# Editing a minibinder against a Thermofilum pendens DUF2067 protein

The target, a DUF2067 domain-containing protein from Thermofilum pendens: MRGVTLTFTFNDSGEAVSFLSMLKKELGDARLYGEIKGKKLKVFIPEGERTDDIVRRVKTLYREIHEKTLTVRPRKLGVSTILSMANLEVAIPVPALADVLNMVGKKAVLRGEYLETNASLKEAVEFAEKLSRAYKSLLHEPLTATARRLAAVASVVLGTEPDKAVDLLVSKGILKQVEGNVSLSEEYTKSLSRLRSLLEERRDDVRETSI

The starting design, a 70-residue minibinder: MDTERYVMAQLLKDGTIKVFLGNDDQRPEAPKFVRDKGARRIIELRAKNNPEFLKEFREILIELLEEAKQ

Predicted complex (target, then binder):
Amino acid sequence: MRGVTLTFTFNDSGEAVSFLSMLKKELGDARLYGEIKGKKLKVFIPEGERTDDIVRRVKTLYREIHEKTLTVRPRKLGVSTILSMANLEVAIPVPALADVLNMVGKKAVLRGEYLETNASLKEAVEFAEKLSRAYKSLLHEPLTATARRLAAVASVVLGTEPDKAVDLLVSKGILKQVEGNVSLSEEYTKSLSRLRSLLEERRDDVRETSI
Amino acid sequence: MDTERYVMAQLLKDGTIKVFLGNDDQRPEAPKFVRDKGARRIIELRAKNNPEFLKEFREILIELLEEAKQ
């Protein structure tokens, strides 16, 4: 049978399965054949009127998935692009987005109107949306601006409700509560360092490693 | 187009998973490519405007991956 064979490599076979599922969703009525062996997927697209279009769409989807999952080198993402694509409930400080990205193991440096990061655009948008929801939840709490920023960052990176993140940071002495008002115990940069240490402590309590 | 979707998956003895993706009118072609006399398991799924079709398809493939490790 004449046609085009494409070969793709993934981090594991589960990702290959996910890619095939997305192909069926995106290509609906297209005829194609797949072969998964280990971490490799072969896709065969029979010769026909739509072959070149289908090949192009398969390659495009693979690039989009890899851009999301395999970010090796930092790239410049437009700050305005991230913020315009995000469904923000409230405004967020862009430096706080960089804090989140650095805490989750990405590299992120704010350089003027660009965020230099190895996170994908989709990842940056998703974290911006999570950060906005955390900020909204903390909007009317008696927090200083820097305490609110730290608590919102902590909520996102710990995966906890914002009020729980505040309570945790107070219990660890990273935040202090005086007459109902919550502020940083130390300067923000040092407070971020303490938050990073707390994250590493919780990670060490988890026995299972994930890929 | 409101064409019913069709997939067929086959787990081979060497752990290879062969898959045909198409529509129900292409179902007769799937066995020529996917079917192997040495296959350990063959699974077939039709979508009947089923919103769960993609979830079921993914779950079937994951099941075959786990079986391939045994």

The site is an exposed strand edge beside a helix. The binder's second strand pairs with that edge through backbone hydrogen bonds to target Leu32, Gly34 and Ile36. The binder's helix lies along the target helix, from Ser13 to Lys25, and a binder loop reaches target Arg31 and Tyr33.

Every structure and binding effect here is a computational prediction, not a measurement. Each trial edits the incumbent, the best binder so far.

## 1. Val19→His + Arg58→Ser

Q: Binder Val19 touches target Leu20 and pairs with the target's Gly34 backbone, while binder Arg58 meets target Ser18 and Ser21. Do these edits raise predicted binding?

A: They don't; they lower it. His19 keeps the pairing and Ser58 hydrogen-bonds to target Ser21, but the bond to target Ser18 goes. A polar ring beside leucine may be costly, as may serine's shorter reach.

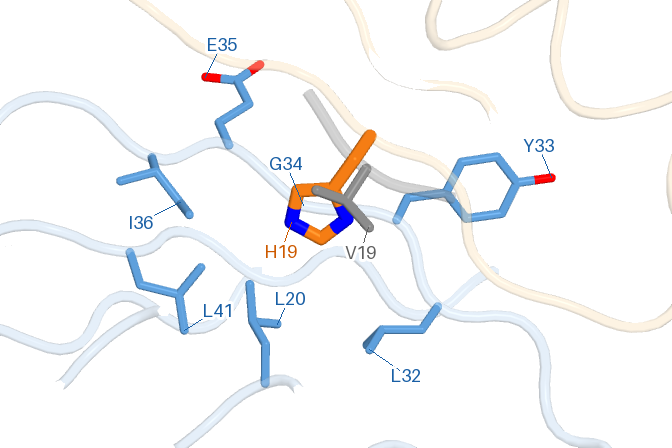
Val19→His near target Leu20, Gly34 and Ile36, with the old side chain gray, the new one orange and target residues blue. Throughout, dashed lines are the polar contacts of just the one model drawn; the description keeps to bonds found in a majority of the models.

## 2. Val19→Arg + Arg58→Gln

Q: Again, binder Val19 starts against target Leu20, and Arg58 hydrogen-bonded to target Ser18. True or false: these edits are predicted to favor binding.

A: False; they strongly disfavor it. No reliable pose emerges, so there are no contacts to read. One plausible problem is burying a long, charged arginine in a hydrophobic spot.

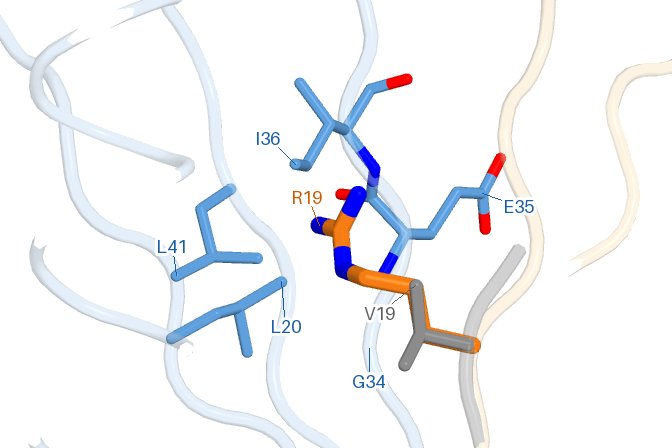
Val19→Arg near target Leu20, Gly34 and Ile36.

## 3. Thr16→Glu + Leu21→Asp

Q: Binder Thr16 rests on target Glu35, and binder Leu21 on target Lys24 and Leu32. Do these edits make the binder less effective?

A: Yes, it is predicted to be far less effective, and it cannot be placed with confidence. Glu16 may repel target Glu35, while Asp21 puts charge where leucine offers greasy packing. Either could be responsible.

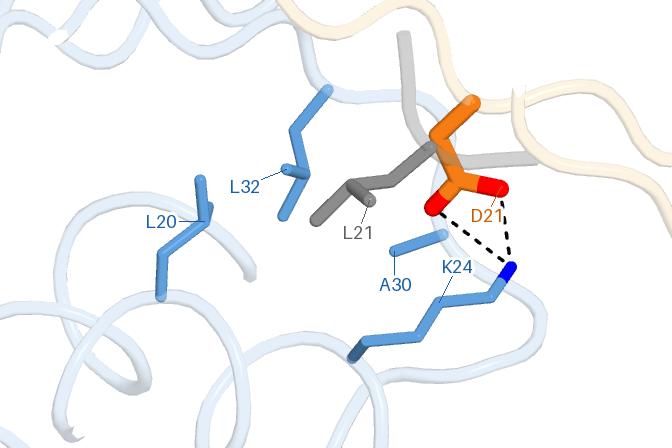
Leu21→Asp among target Leu20, Lys24, Ala30 and Leu32.

## 4. Arg5→Leu + Val19→Asn

Q: Binder Arg5, on the first strand, grazes target Lys24 and Gly28, while binder Val19 leans on target Leu20. Better binder, worse binder, or equivalent?

A: A much worse binder in the prediction, with no dependable pose. Asparagine is close to valine in size, so polarity may be the trouble, though Leu5 could contribute.

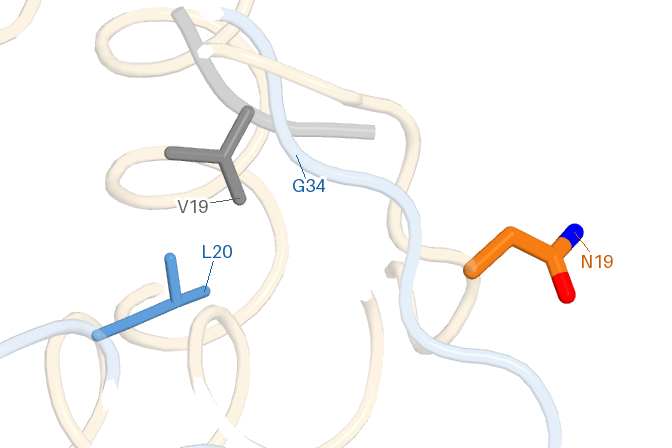
Val19→Asn beside target Leu20 and Gly34.

## 5. Ile17→Leu + Phe20→Leu

Q: Binder Ile17 pairs with the backbone of target Ile36, and binder Phe20 lies against target Arg31 and Tyr33. How would two leucines fare?

A: Likely worse than the incumbent. Both keep their partners, but binder Phe57 loses target Lys24 and binder Leu61 loses target Leu20. A flat ring may suit arginine and tyrosine better than leucine does, or position 17 may affect how the helix sits.

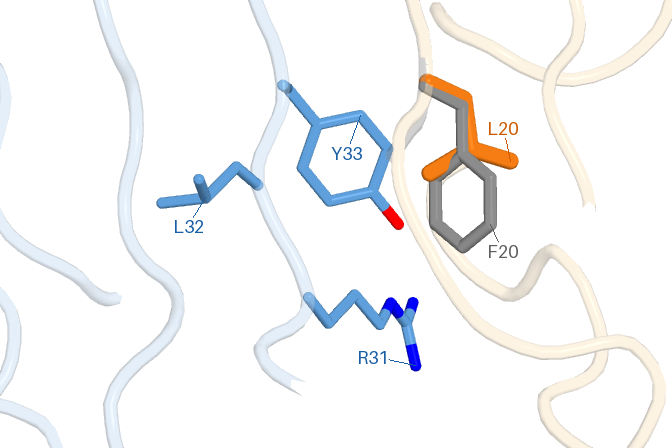
Phe20→Leu with target Arg31, Leu32 and Tyr33.

## 6. Lys18→Arg + Phe57→Met

Q: On the binder's strand, Lys18 only brushes target Gly34 and Glu35. On its helix, Phe57 contacts target Ser21 and Lys24. Does this pair raise predicted binding?

A: It does, and both edits carry forward. Arg18 forms a salt bridge with target Glu35, and Met57 settles against target Leu20 and Lys24. The charge pair is an appealing explanation, but flexible methionine may also fit better between the helices.

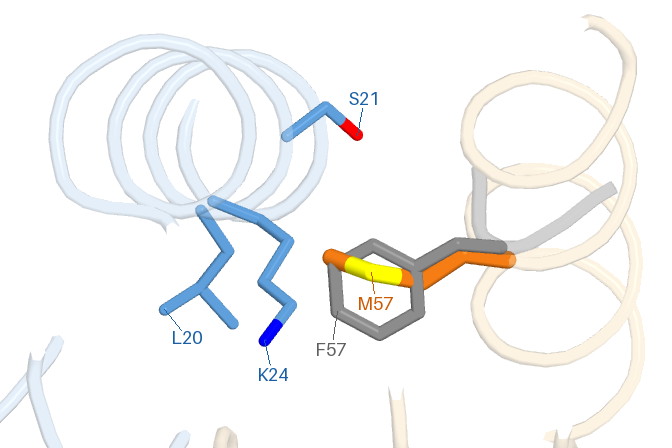
Phe57→Met beside target Leu20, Ser21 and Lys24.

## 7. Val19→Leu + Phe33→Asn

Q: Binder Val19 touches target Leu20, and Phe33 in the binder's loop covers target Tyr33 and Gly34. True or false: these edits would favor binding.

A: False; they are expected to disfavor it. Leu19 adds contact with target Ile36, but Asn33 finds no lasting partner, the pose shifts, and binder Glu29 loses its salt bridge to target Arg31. Losing the ring or crowding the strand could each account for this.

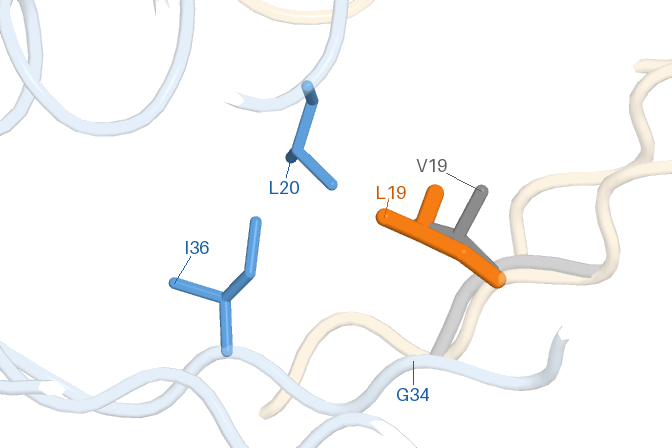
Val19→Leu with target Leu20, Gly34 and Ile36.

## 8. Leu54→Tyr + Ile62→Trp

Q: Along the binder's helix, Leu54 meets target Lys24 and Lys25, while its Ile62 meets target Val17. Do aromatics here make the binder less effective?

A: No, it is predicted to be about equally effective, and the incumbent stays. Both rings keep the old partners, suggesting that these positions have room for bulk but gain little from it.

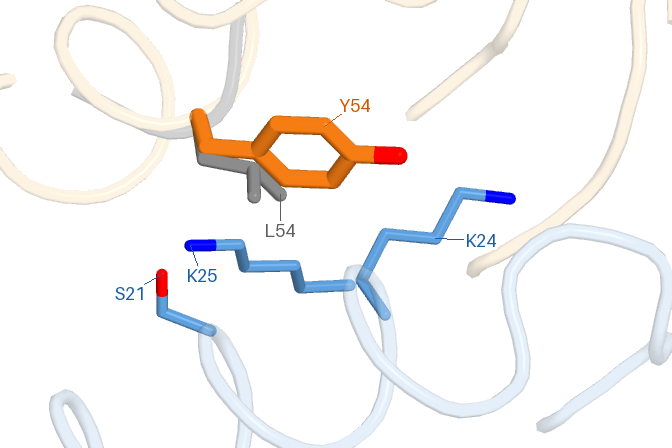
Leu54→Tyr near target Ser21, Lys24 and Lys25.

## 9. Arg18→Gly + Phe33→Tyr

Q: Binder Arg18 holds the salt bridge to target Glu35, and binder Phe33 sits on target Tyr33 and Gly34. Better binder, worse binder, or equivalent?

A: Roughly equivalent as modelled, so neither edit is kept. Gly18 gives up the bridge, while the new tyrosine spreads across target Met1, Tyr33, Phe44 and Pro46. A loss and a gain may be cancelling.

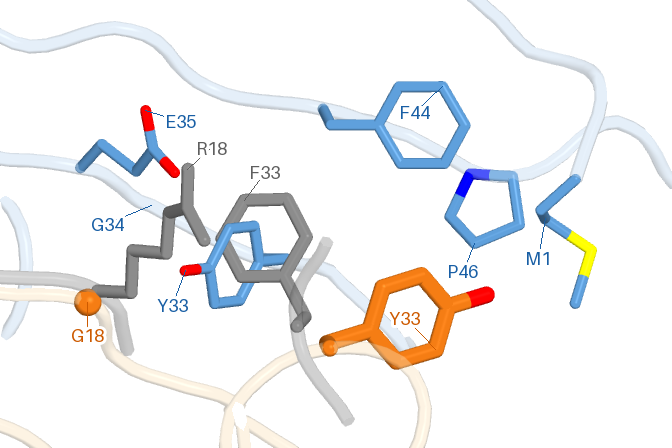
Arg18→Gly + Phe33→Tyr with target Met1, Tyr33, Glu35, Phe44 and Pro46.

## 10. Phe33→Tyr + Asn50→Leu

Q: Binder Phe33 contacts target Tyr33 and Gly34, whereas Asn50, on the binder's helix, has no steady target partner. How would this pair fare?

A: Likely better than the incumbent, which it replaces. Binder Tyr33 touches target Tyr33, Glu35 and Phe44, this time with binder Arg18 in place. That fits the idea of cancellation in trial 9. Leu50 has no steady target contact either, but leucine favors helices and could help indirectly.

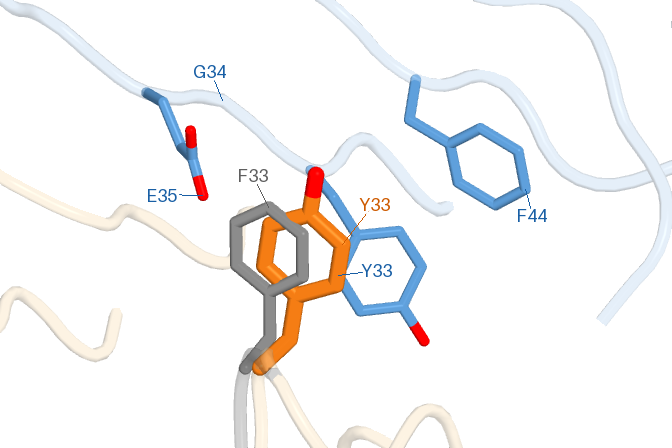
Phe33→Tyr against target Tyr33, Gly34, Glu35 and Phe44.

## 11. Asn23→Gly + Leu65→Val

Q: Asn23, on the binder's pairing strand, hydrogen-bonds to target Lys24. Leu65, late in its helix, spans target Ser13 and Val17. Does trimming them raise predicted binding?

A: It doesn't; it lowers it. Gly23 loses the hydrogen bond, and Val65 reaches only target Ser13. The shorter residues probably loosen both ends of the interface.

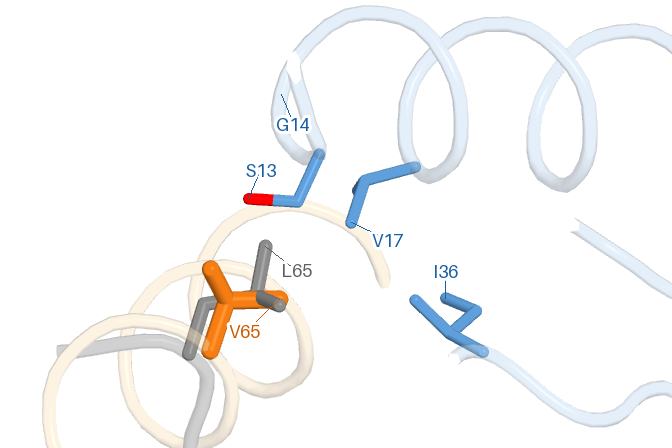
Leu65→Val near target Ser13, Gly14, Val17 and Ile36.

## 12. Gln26→Ala + Ile62→Asn

Q: Gln26, in the binder's loop, touches target Arg31 and hydrogen-bonds to the backbone of target Asp29. Binder Ile62 rests on target Val17. True or false: these edits are predicted to favor binding.

A: True, and this becomes the incumbent. Ala26 still touches target Arg31, Asn62 only skims the target, and binder Arg58 gains contact with target Ser21. The edited residues lose interactions, so the contacts do not readily explain the gain.

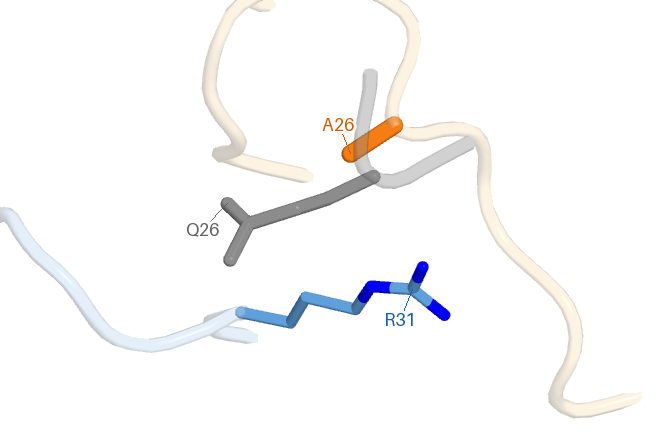
Gln26→Ala beside target Arg31.

## 13. Ile17→Val + Phe53→Tyr

Q: Binder Ile17 pairs with target Ile36, and Phe53, on the binder's helix, lies against target Lys24. Do these conservative edits make the binder less effective?

A: Yes, by prediction. Both residues keep their contacts, but target Lys24 loses binder Arg5 and Gly22, and target Val17 loses binder Leu65. Altered packing within the binder may be spreading to the interface.

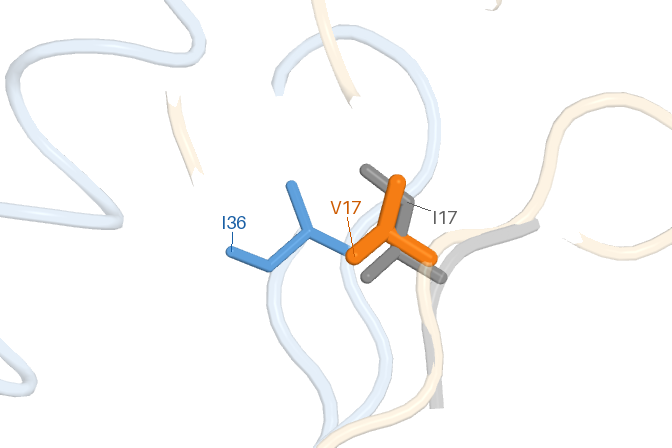
Ile17→Val opposite target Ile36.

## 14. Thr16→Asp + Glu59→Asp

Q: Binder Thr16 touches target Glu35, while Glu59, on the binder's helix, makes no lasting target contact. Better binder, worse binder, or equivalent?

A: A far worse binder, as computed. Asp16 puts negative charge beside target Glu35, the pose moves, and binder Asp14 loses its salt bridge to target Lys37. Repulsion is the likely cause, consistent with the glutamate in trial 3.

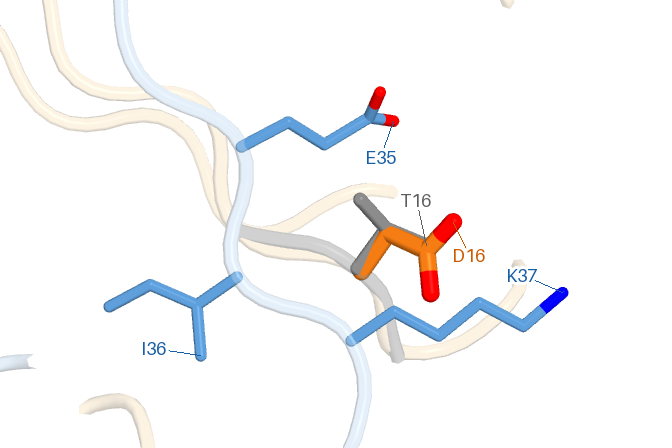
Thr16→Asp with target Glu35, Ile36 and Lys37.

## 15. Leu21→Phe + Ala26→Val

Q: Binder Leu21 nestles against target Lys24 and Leu32, and binder Ala26 against target Arg31. How would these larger side chains fare?

A: Likely far worse than the incumbent. Both keep their partners and Phe21 adds target Leu20, but the binder shifts. Its Phe20 loses target Arg31, and its Gly22 loses the hydrogen bond to target Lys24. The added bulk may be too much for a snug site.

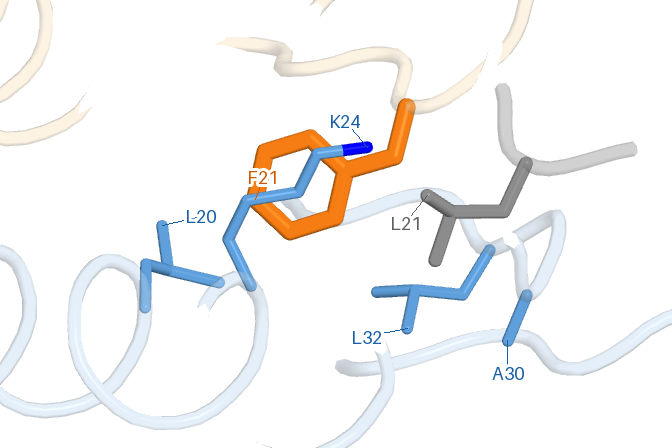
Leu21→Phe among target Leu20, Lys24, Ala30 and Leu32.

## What this target wants

The best design comes from trial 12 and is predicted to bind far better than the start, with a confidently modelled interface. It carries Lys18→Arg + Gln26→Ala + Phe33→Tyr + Asn50→Leu + Phe57→Met + Ile62→Asn.

Its sequence: MDTERYVMAQLLKDGTIRVFLGNDDARPEAPKYVRDKGARRIIELRAKNLPEFLKEMREILNELLEEAKQ

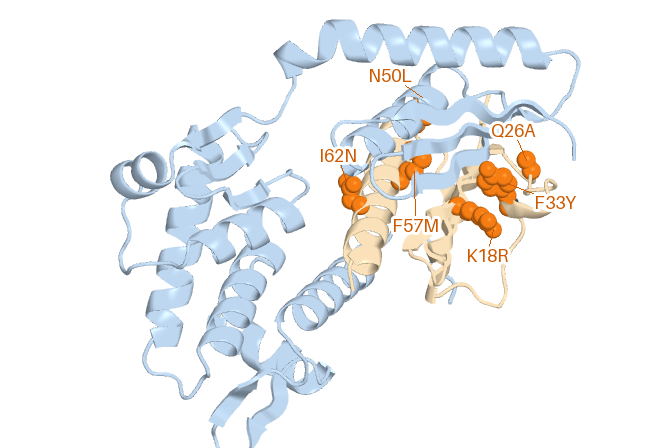
The final complex, with the target pale blue, the binder pale orange and side chains that differ from the start as orange spheres.

The predictions favor a binder strand whose Ile17, Val19 and Leu21 pair with the backbone of target Ile36, Gly34 and Leu32. These positions appear to need hydrophobic side chains of just that size and shape, although every edit has a companion, so single-position preferences remain inferences.

Around that strand, the favored design has Arg18 facing target Glu35, Phe20 on target Arg31 and Tyr33, and a loop tyrosine at 33 reaching target Phe44. Binder Asp14 and Glu29 form salt bridges with target Lys37 and Arg31. At one end of the site, binder Asn23 hydrogen-bonds to target Lys24; at the other, binder Leu65 is long enough to reach target Val17. Binder Met57 and Arg58 cover target Ser21, while helix positions 54 and 62 look more forgiving.

The predictions argue against an acid at binder position 16, polar or larger residues at 19 and 21, removing the rings at 20 and 33, and shortening 23 and 65 together.